# A nanobody against a bacterial ornithine acetyltransferase

The starting design was a 125-residue nanobody directed at a bacterial bifunctional ornithine acetyltransferase/N-acetylglutamate synthase, an enzyme of arginine biosynthesis. All structures and effects described here came from computation, and none was measured experimentally.

Target sequence, possibly a single domain: GATKLISVNVSGAKSISDARKIGKTIVSSNLVKSAIFGEDANFGRIITAIGYSGCEIDPKCTYVQLNQIPVVDKGMAVLFDEQAMSNTLTHEHVTIDVQLGLGNAAATAYGCDLSYDYVRINGSYRT

Starting nanobody: QVQLQESGGGLVQPGGSLRLSCAASGLTDSIYAMGWFRQAPGKEREFVAMIITGFGATDYADSVKGRFTISRDNGKNTVYLQMDSLKPEDTAVYYCAAMRGRGRDVYSADGYDSWGQGTQVTVSS

The two are predicted to dock like this:
């Protein structure tokens, strides 16, 4: 299928280093990329990428949205309209928002779904 | 230390169901993730399913997705694997595993610190 832009917005981290690391780990995860390319709302892969970063997390303070649809609220999976979610995943731009609730640091990471690519963190993509 | 005790294995016909249980005891507050792995004769131990306990987030190997369900007992440190629509290729020893702390690969056996002794699942007509 077509290449998709993946934007990961991490907020509420204890440090900018943590925010950047979490964002980078999510956009670099082949499992997250393959789920998005397959238009699959597998948010568990987003959670595993956050954990793989090794950064401090507190599930009770963590919120995750995929294309502005909540999938984790205070660390608990929430019910969402799966058809609406699938429809948003057909778009060329997919957004993952992670709120950690541990501080005030934030970062943005960009990536592509499975193509030969690079990752940009905290900035605009230059061509 | 974390100790894991599995139960629920057995012999079942193709298309049948089994429910495996894994009870965790000891220093269970440190458990970040629990997983199920399986090993057929002559093969390496392979990932089946995992749950990240604090989030309830789950994932599955492609070969079992849609047929197997991992779940966790609320208020207890017991994890289950509901196995439906079983096939002969599901025959294996199934191991429960626990990962203390994060920063490791939940899909890799190498990431897990504690292991059960395994329970045999045999799918045969």
């Amino acid at each position: 299928g077509a290449t998709k832009l993946i934007s990961v917005n991490v907020s509420g981290a204890k440090s900018i280093s943590d925010a950047r690391k979490i964002g980078k780990t999510i956009v670099s995860s082949n499992l997250v990329k393959s789920a998005i390319f397959g238009e699959d709302a597998n948010f568990g892969r987003i959670i595993t990428a956050i954990g793989y970063s090794g950064c401090e997390i507190d599930p009770k303070c963590t919120y995750v949205q995929l294309n502005q649809i909540p999938v984790v609220d205070k660390g608990m999976a929430v019910l969402f309209d799966e058809q609406a979610m699938s429809n948003t995943l057909t778009h060329e731009h997919v957004t993952i928002d992670v709120q950690l609730g541990l501080g005030n640091a934030a970062a943005t990471a960009y990536g592509c779904d499975l193509s030969y690519d690079y990752v940009r963190i905290n900035g605009s993509y230059r061509t | 230390q974390v100790q894991l005790q599995e139960s629920g294995g057995g012999l079942v016909q193709p298309g049948g169901s089994l429910r495996l249980s894994c009870a965790a005891s000891g220093l269970t507050d440190s458990i970040y993730a629990m997983g199920w792995f399986r090993q057929a004769p002559g093969k390496e131990r392979e990932f089946v399913a995992m749950i990240i306990t604090g989030f309830g987030a789950t994932d599955y190997a492609d070969s079992v997705k849609g047929r197997f369900t991992i779940s966790r007992d609320n208020g207890k440190n017991t994890v289950y694997l509901q196995m439906d629509s079983l096939k002969p290729e599901d025959t294996a020893v199934y191991y429960c595993a626990a990962m203390r702390g994060r920063g490791r690969d939940v899909y890799s056996a190498d990431g897990y610190d504690s292991w059960g002794q395994g329970t045999q699942v045999t799918v045969s007509s």

Both chains are numbered sequentially, without an antibody numbering scheme. The nanobody gripped a target helix with two loops. In CDR2, Met50, Ile52 and Ala57 lay against the target's Ile47 and Thr48, while Phe55 reached into a largely nonpolar patch beside them. Binder Asp59 formed a salt bridge with target Arg45. CDR3 residues, from Arg102 to Tyr107, covered the target's Leu31, Thr48, Gly51 and Tyr52 and reached the loop beyond the helix.

Each trial mutated the baseline, meaning the best nanobody so far, and was compared with it.

## Trial 1: Positions 52 and 103

With isoleucine 52 changed to asparagine and glycine 103 to valine, the nanobody was predicted to bind far more weakly, and no reliable pose emerged. Ile52 had covered the target's Ile47 and Thr48, a role poorly suited to a polar amide. Gly103 had made a backbone-to-backbone hydrogen bond with target Gly51, a close approach that a branched side chain might obstruct. Both mutations were discarded.

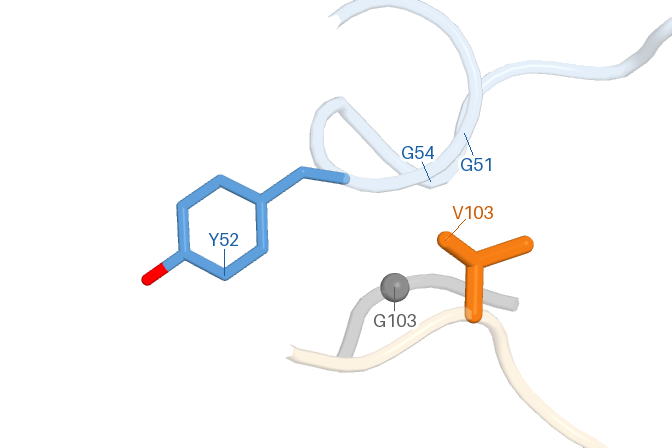
Glycine 103 to valine near target Gly51, Tyr52 and Gly54, with the old side chain gray, the new one orange and target residues blue. Here and below, any dashes link polar atoms that lie close in one sampled model; only those that persist from model to model count as bonds in the text.

## Trial 2: Positions 55 and 59

Phenylalanine 55 to leucine, together with aspartate 59 to asparagine, had a strongly negative predicted effect. The variant could not be placed with confidence. Phe55 had spanned the target's Ile47, Ile57, Pro59, Thr62 and Gly75, more surface than leucine would probably cover. Asparagine also lacked the charge that had paired with target Arg45. The baseline stood.

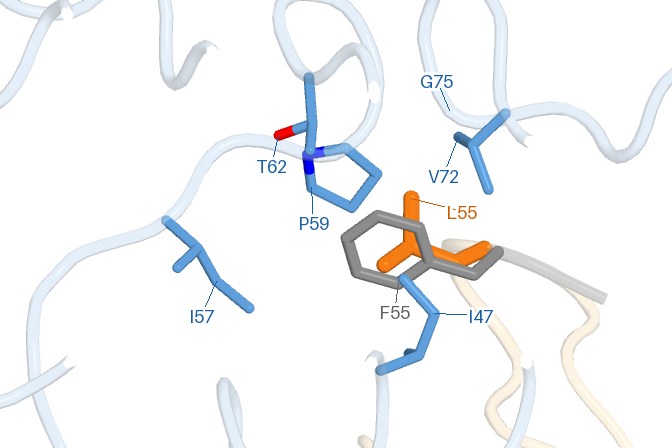
Phenylalanine 55 to leucine among target Ile47, Ile57, Pro59 and Thr62.

## Trial 3: Positions 57 and 104

Changing alanine 57 to tyrosine and arginine 104 to glycine led to much weaker predicted binding and an uncertain pose. Ala57 had rested its methyl group on target Ile47, perhaps leaving no room for a ring. Arg104 had only grazed target Tyr52, although glycine could have loosened CDR3. Neither was kept.

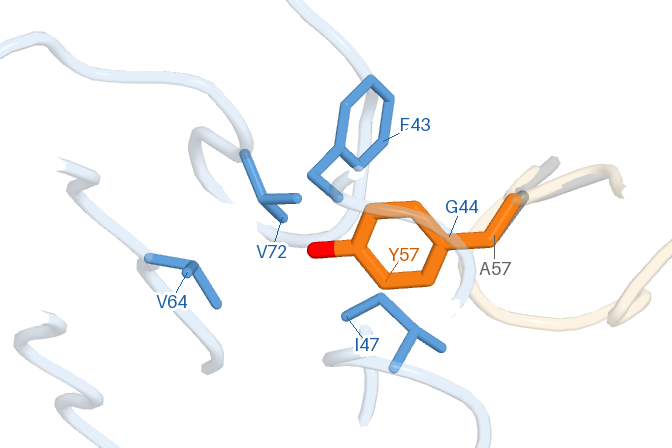
Alanine 57 to tyrosine beside target Phe43, Gly44 and Ile47.

## Trial 4: Positions 54, 102 and 105

This trial combined glycine 54 to threonine, arginine 102 to isoleucine and aspartate 105 to alanine. The predicted effect was strongly negative, with no dependable pose. Binder Gly54 had brushed the target's Pro59 and Gly75, and Asp105 had leaned on target Tyr52. Arg102 had lain over the target's Gly51 and Ile57 and hydrogen-bonded to its Cys55 backbone. The loss could not be assigned among the three, and all were dropped.

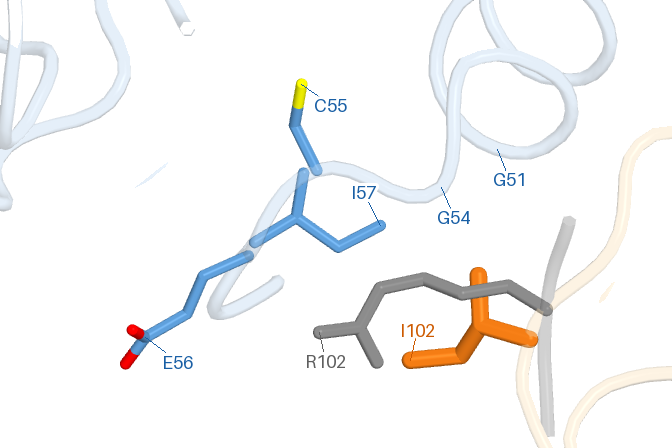
Arginine 102 to isoleucine near target Gly51, Cys55 and Ile57.

## Trial 5: Positions 59 and 104

A variant carrying aspartate 59 to tyrosine and arginine 104 to lysine was predicted to bind much more weakly and had no convincing placement. Lysine preserved the charge at a peripheral position. Tyrosine put a bulky neutral ring where a small acid had met target Arg45, making it the likelier cause. The baseline was unchanged.

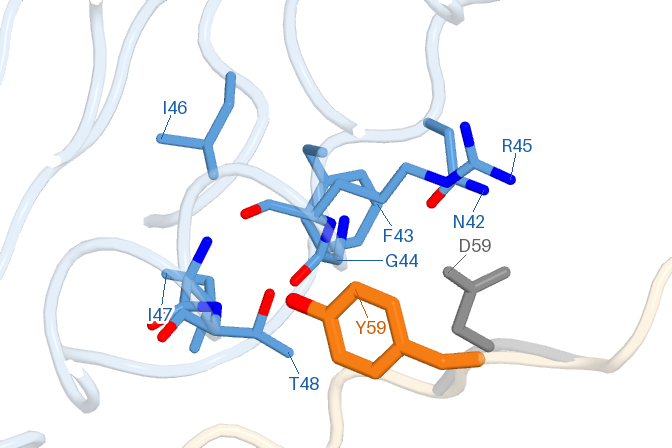
Aspartate 59 to tyrosine near target Asn42, Gly44 and Arg45.

## Trial 6: Positions 53 and 56

Threonine 53 to isoleucine and glycine 56 to serine gave a nanobody predicted to bind more tightly. Neither position touched the target consistently before or after, so direct contacts did not explain the gain. Both flank binder Phe55 and may have influenced the shape of CDR2. This variant became the baseline, and its Asp59 also made a hydrogen bond to target Asn42.

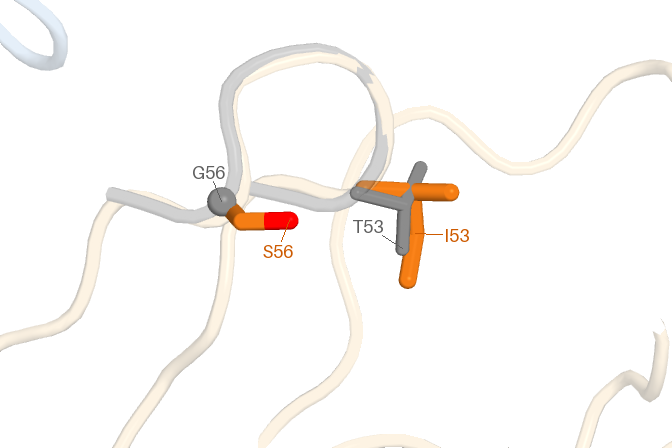
Threonine 53 to isoleucine and glycine 56 to serine, with no target residue near enough to be drawn.

## Trial 7: Positions 59 and 104

For aspartate 59 to serine with arginine 104 to phenylalanine, the predicted effect was sharply negative and the pose unresolved. Serine, short and uncharged, could not reproduce the salt bridge to target Arg45 and might not have reached target Asn42. Phenylalanine exchanged a charge for a hydrophobic ring at the rim near target Tyr52. The pair was set aside.

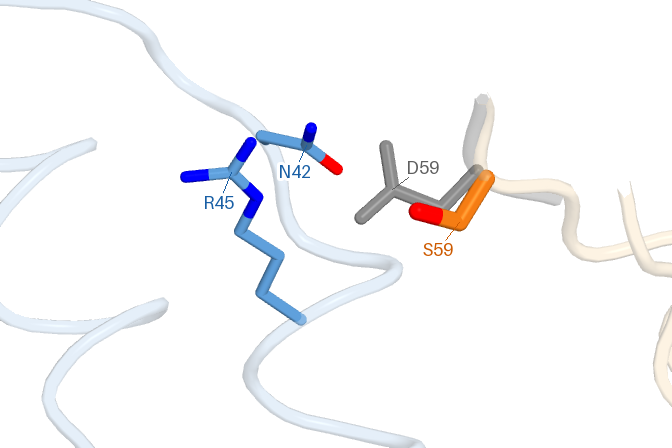
Aspartate 59 to serine facing target Asn42 and Arg45.

## Trial 8: Positions 56 and 102

Returning serine 56 to glycine while changing arginine 102 to tyrosine weakened predicted binding. Tyr102 kept the contacts with target Gly51 and Ile57 and also lay along target Gly54, Cys55 and Glu56. The hydrogen bond shifted from the target's Cys55 backbone to that of its Ile57. Binder position 56 stayed clear of the target. Either the broader contact was unhelpful or losing the serine outweighed it, and the baseline remained.

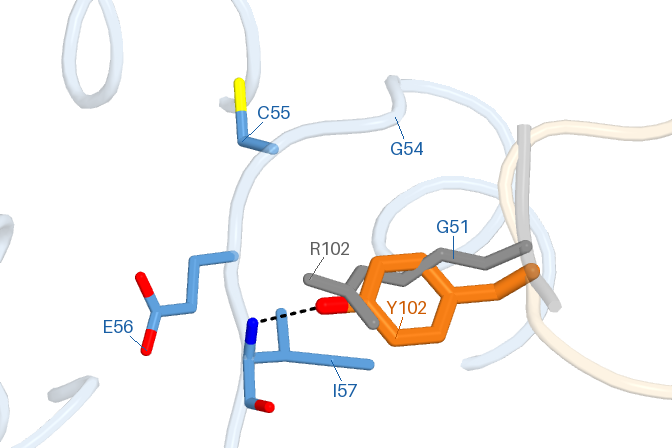
Arginine 102 to tyrosine along target Gly51 and the stretch from Gly54 to Ile57.

## Trial 9: Positions 59 and 106

Aspartate 59 to leucine and valine 106 to histidine were together predicted to weaken binding greatly, leaving no trustworthy pose. Leucine offered no polar partner to the target's Asn42 or Arg45. Val106 had fitted against target Thr48, where a larger, more polar histidine may have sat poorly. Neither mutation was retained.

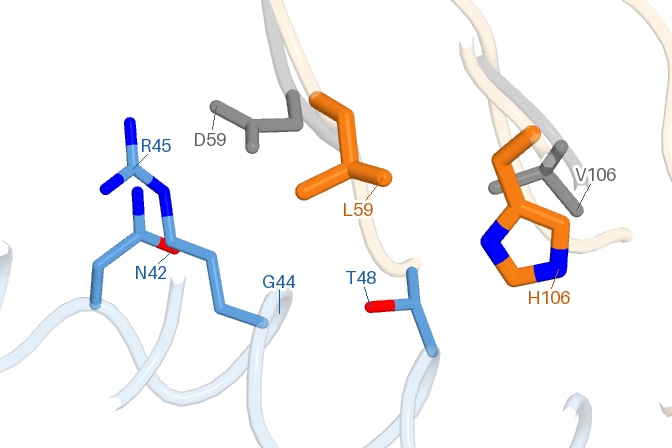
Aspartate 59 to leucine and valine 106 to histidine near target Asn42, Arg45 and Thr48.

## Trial 10: Positions 34, 50 and 102

The combination of methionine 34 to valine, methionine 50 to valine and arginine 102 to leucine had a positive predicted effect. Leu102 gave up the hydrogen bond to target Cys55 and lay on the target's Gly51, Gly54 and Ile57. Glycines leave the backbone exposed, a surface that plausibly suits a compact nonpolar side chain. Val50 lost methionine's contact with target Thr48, and position 34, in CDR1, had no persistent contact in either form. The contributions were not separated, and all three entered the baseline.

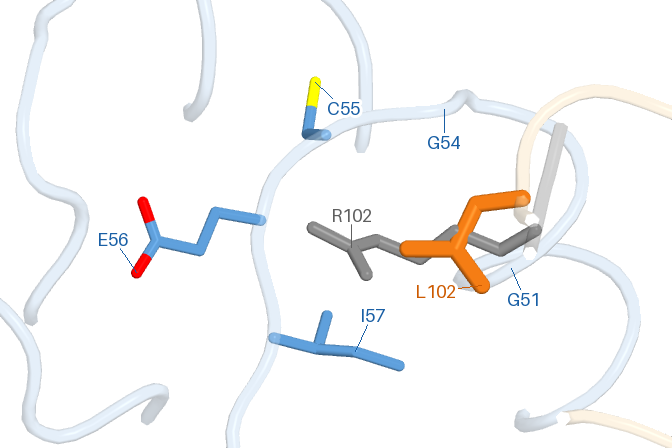
Arginine 102 to leucine beside target Gly51, Gly54 and Ile57.

## Trial 11: Positions 57 and 104

After alanine 57 was changed to histidine and arginine 104 to serine, predicted binding was far weaker and no pose was well supported. As in trial 3, a ring replaced the methyl group against target Ile47, suggesting crowding. Both variants also lost Arg104, however, so its role could not be excluded. The baseline held.

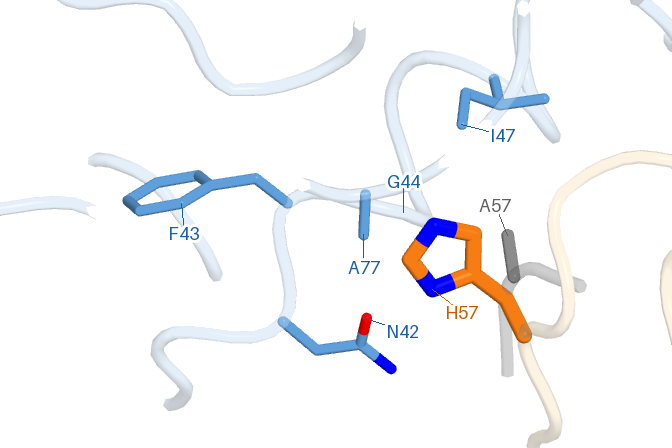
Alanine 57 to histidine near target Phe43, Gly44 and Ile47.

## Trial 12: Positions 54 and 102

Glycine 54 to threonine with leucine 102 to isoleucine produced a large negative predicted effect and no settled pose. Isoleucine kept the size and nonpolar character of the residue covering target Gly51, Gly54 and Ile57, but branched nearer the backbone. Threonine added bulk close to target Pro59 and Gly75, and may have strained a CDR2 turn that relied on glycine. The variant was rejected.

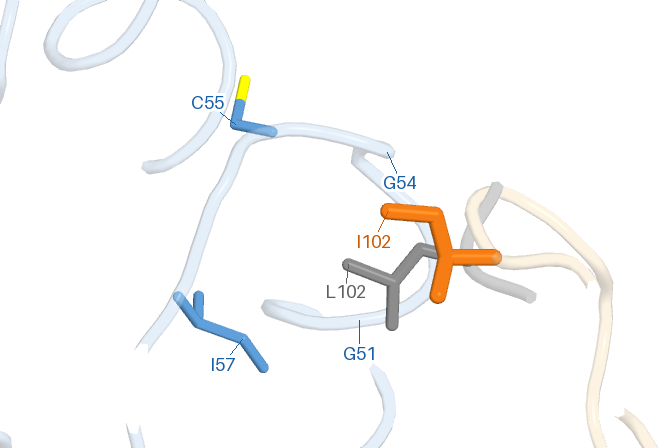
Leucine 102 to isoleucine near target Gly51, Gly54, Cys55 and Ile57.

## Trial 13: Positions 102 and 107

The nanobody bearing leucine 102 to threonine and tyrosine 107 to valine was predicted to bind far more weakly, with its position undetermined. In the baseline, Tyr107 had covered the target's Leu31 and Thr48 and hydrogen-bonded to the latter. Valine had neither the reach nor the hydroxyl for this. Threonine also offered less nonpolar surface to the target's glycines. Both were discarded.

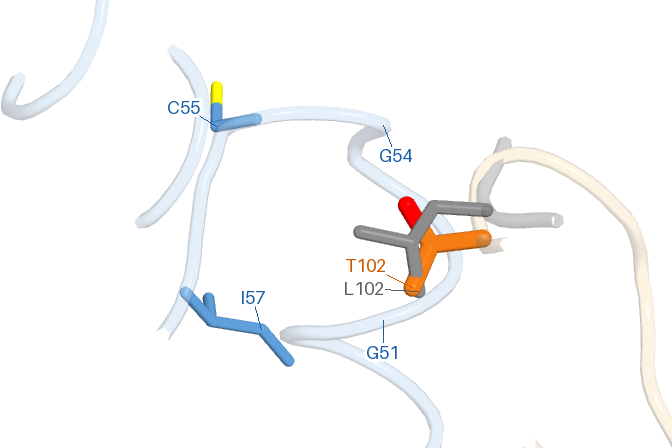
Leucine 102 to threonine near target Gly51, Gly54 and Ile57.

## Trial 14: Positions 102 and 111

Leucine 102 to isoleucine, paired with glycine 111 to aspartate, led to tighter predicted binding. Ile102 stayed on target Gly51 and Gly54 but lost contact with target Ile57, and position 111 made no lasting contact before or after. The contacts therefore left the gain unexplained. Since isoleucine was acceptable here, threonine at binder position 54 became the likelier liability in trials 4 and 12. Both new mutations were carried forward.

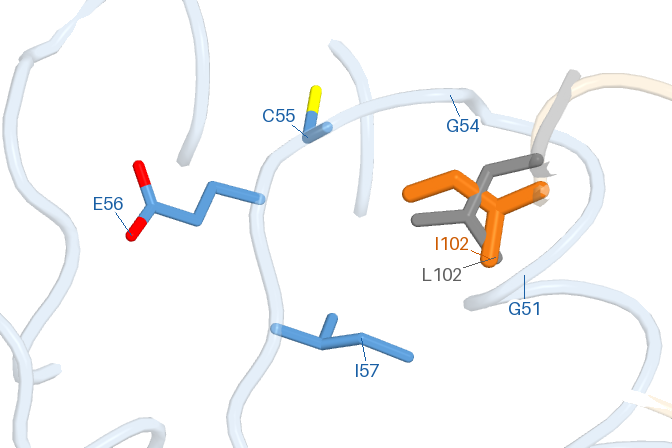
Leucine 102 to isoleucine with target Gly51, Gly54, Glu56 and Ile57.

## Trial 15: Positions 52 and 55

With isoleucine 52 to leucine and phenylalanine 55 to leucine, the predicted effect was heavily negative, and the complex could not be modelled reliably. Both original residues had pressed on target Ile47. Because the replacements were also hydrophobic, the result suggested that shape and size mattered at one or both positions. The baseline was kept.

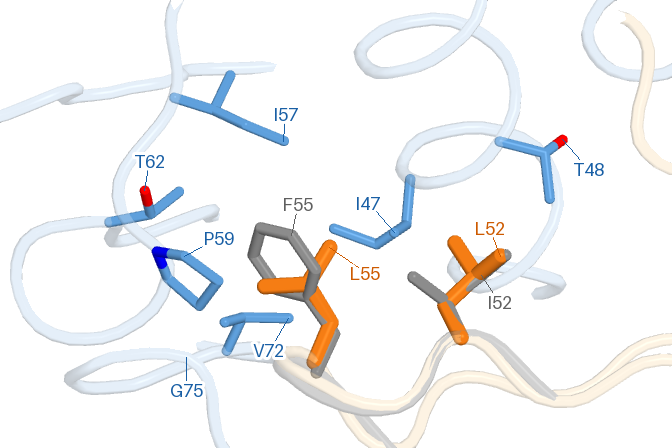
Isoleucine 52 to leucine and phenylalanine 55 to leucine around target Ile47, Thr48, Ile57 and Pro59.

## Trial 16: Positions 58, 59 and 102

Threonine 58 to valine, aspartate 59 to valine and isoleucine 102 to tyrosine gave a design predicted to bind more weakly. Val58, like threonine, only skimmed target Asn42 and Gly44. Val59 rested on target Gly44 and Arg45 but lost the salt bridge and the hydrogen bond to target Asn42. A pose survived, so the acid appeared helpful without being indispensable. Tyr102 again spread over target Gly51 and Gly54 through Ile57 without a net benefit. None was adopted.

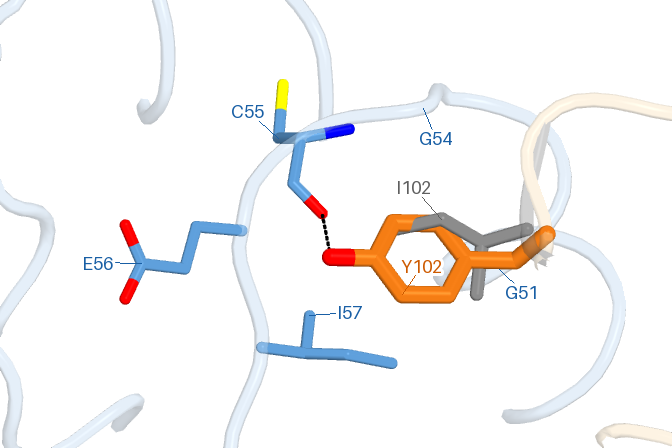
Isoleucine 102 to tyrosine along target Gly51, Gly54, Cys55, Glu56 and Ile57.

## Trial 17: Positions 52, 58 and 107

Changing isoleucine 52 to tyrosine, threonine 58 to alanine and tyrosine 107 to arginine was predicted to weaken binding severely, and no credible pose was found. Tyrosine probably fitted the target's Ile47 and Thr48 less well than isoleucine, while arginine brought a charge toward nonpolar target Leu31. Thr58 had made only slight contact. The baseline stayed in place.

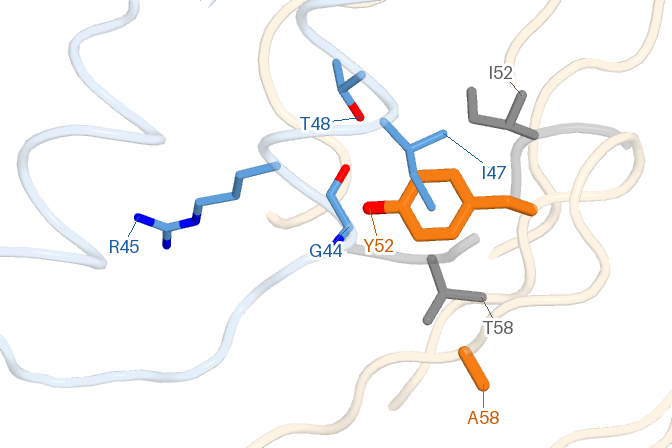
Isoleucine 52 to tyrosine and threonine 58 to alanine near target Gly44, Arg45, Ile47 and Thr48.

## The resulting design and what the target favors

The best design was that of trial 14: QVQLQESGGGLVQPGGSLRLSCAASGLTDSIYAVGWFRQAPGKEREFVAVIIIGFSATDYADSVKGRFTISRDNGKNTVYLQMDSLKPEDTAVYYCAAMRGIGRDVYSADDYDSWGQGTQVTVSS

It differed from the start by Val34, Val50, Ile53, Ser56, Ile102 and Asp111, of which only Ile102 steadily touched the target. It was predicted to bind far more tightly than the starting nanobody, with moderate confidence in the modelled interface. Its framework Lys65 lay near target Arg45, a possible repulsion that went untested.

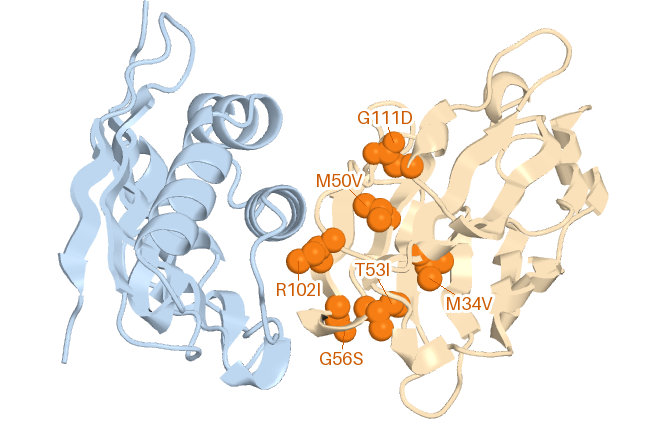
The final complex, with the target pale blue, the binder pale orange and side chains differing from the start as orange spheres.

Because mutations always came in groups, the preference at each position remains an inference. The predictions favored a closely fitted nonpolar cover for the target's Ile47 and Thr48, supplied by binder Ile52, aromatic Phe55, small Ala57 and Val106. They favored an acid at binder position 59, facing target Arg45 and Asn42, and tyrosine at 107 for both packing and hydrogen bonding. The target's Gly51 and Gly54 were best served by leucine or isoleucine at 102, with Gly103 permitting a close backbone hydrogen bond and Asp105 resting on target Tyr52.

The predictions argued against adding side chains at binder glycines 54 and 103, placing rings at 57, neutralizing 59, or replacing Ile52, Phe55 or Tyr107. Every variant lacking Arg104 also fared poorly, though each carried another suspect change. Wider contact from tyrosine at 102 brought no evident advantage. The predicted gains came from keeping the central contacts while adjusting position 102 and residues that supported or bordered the interface.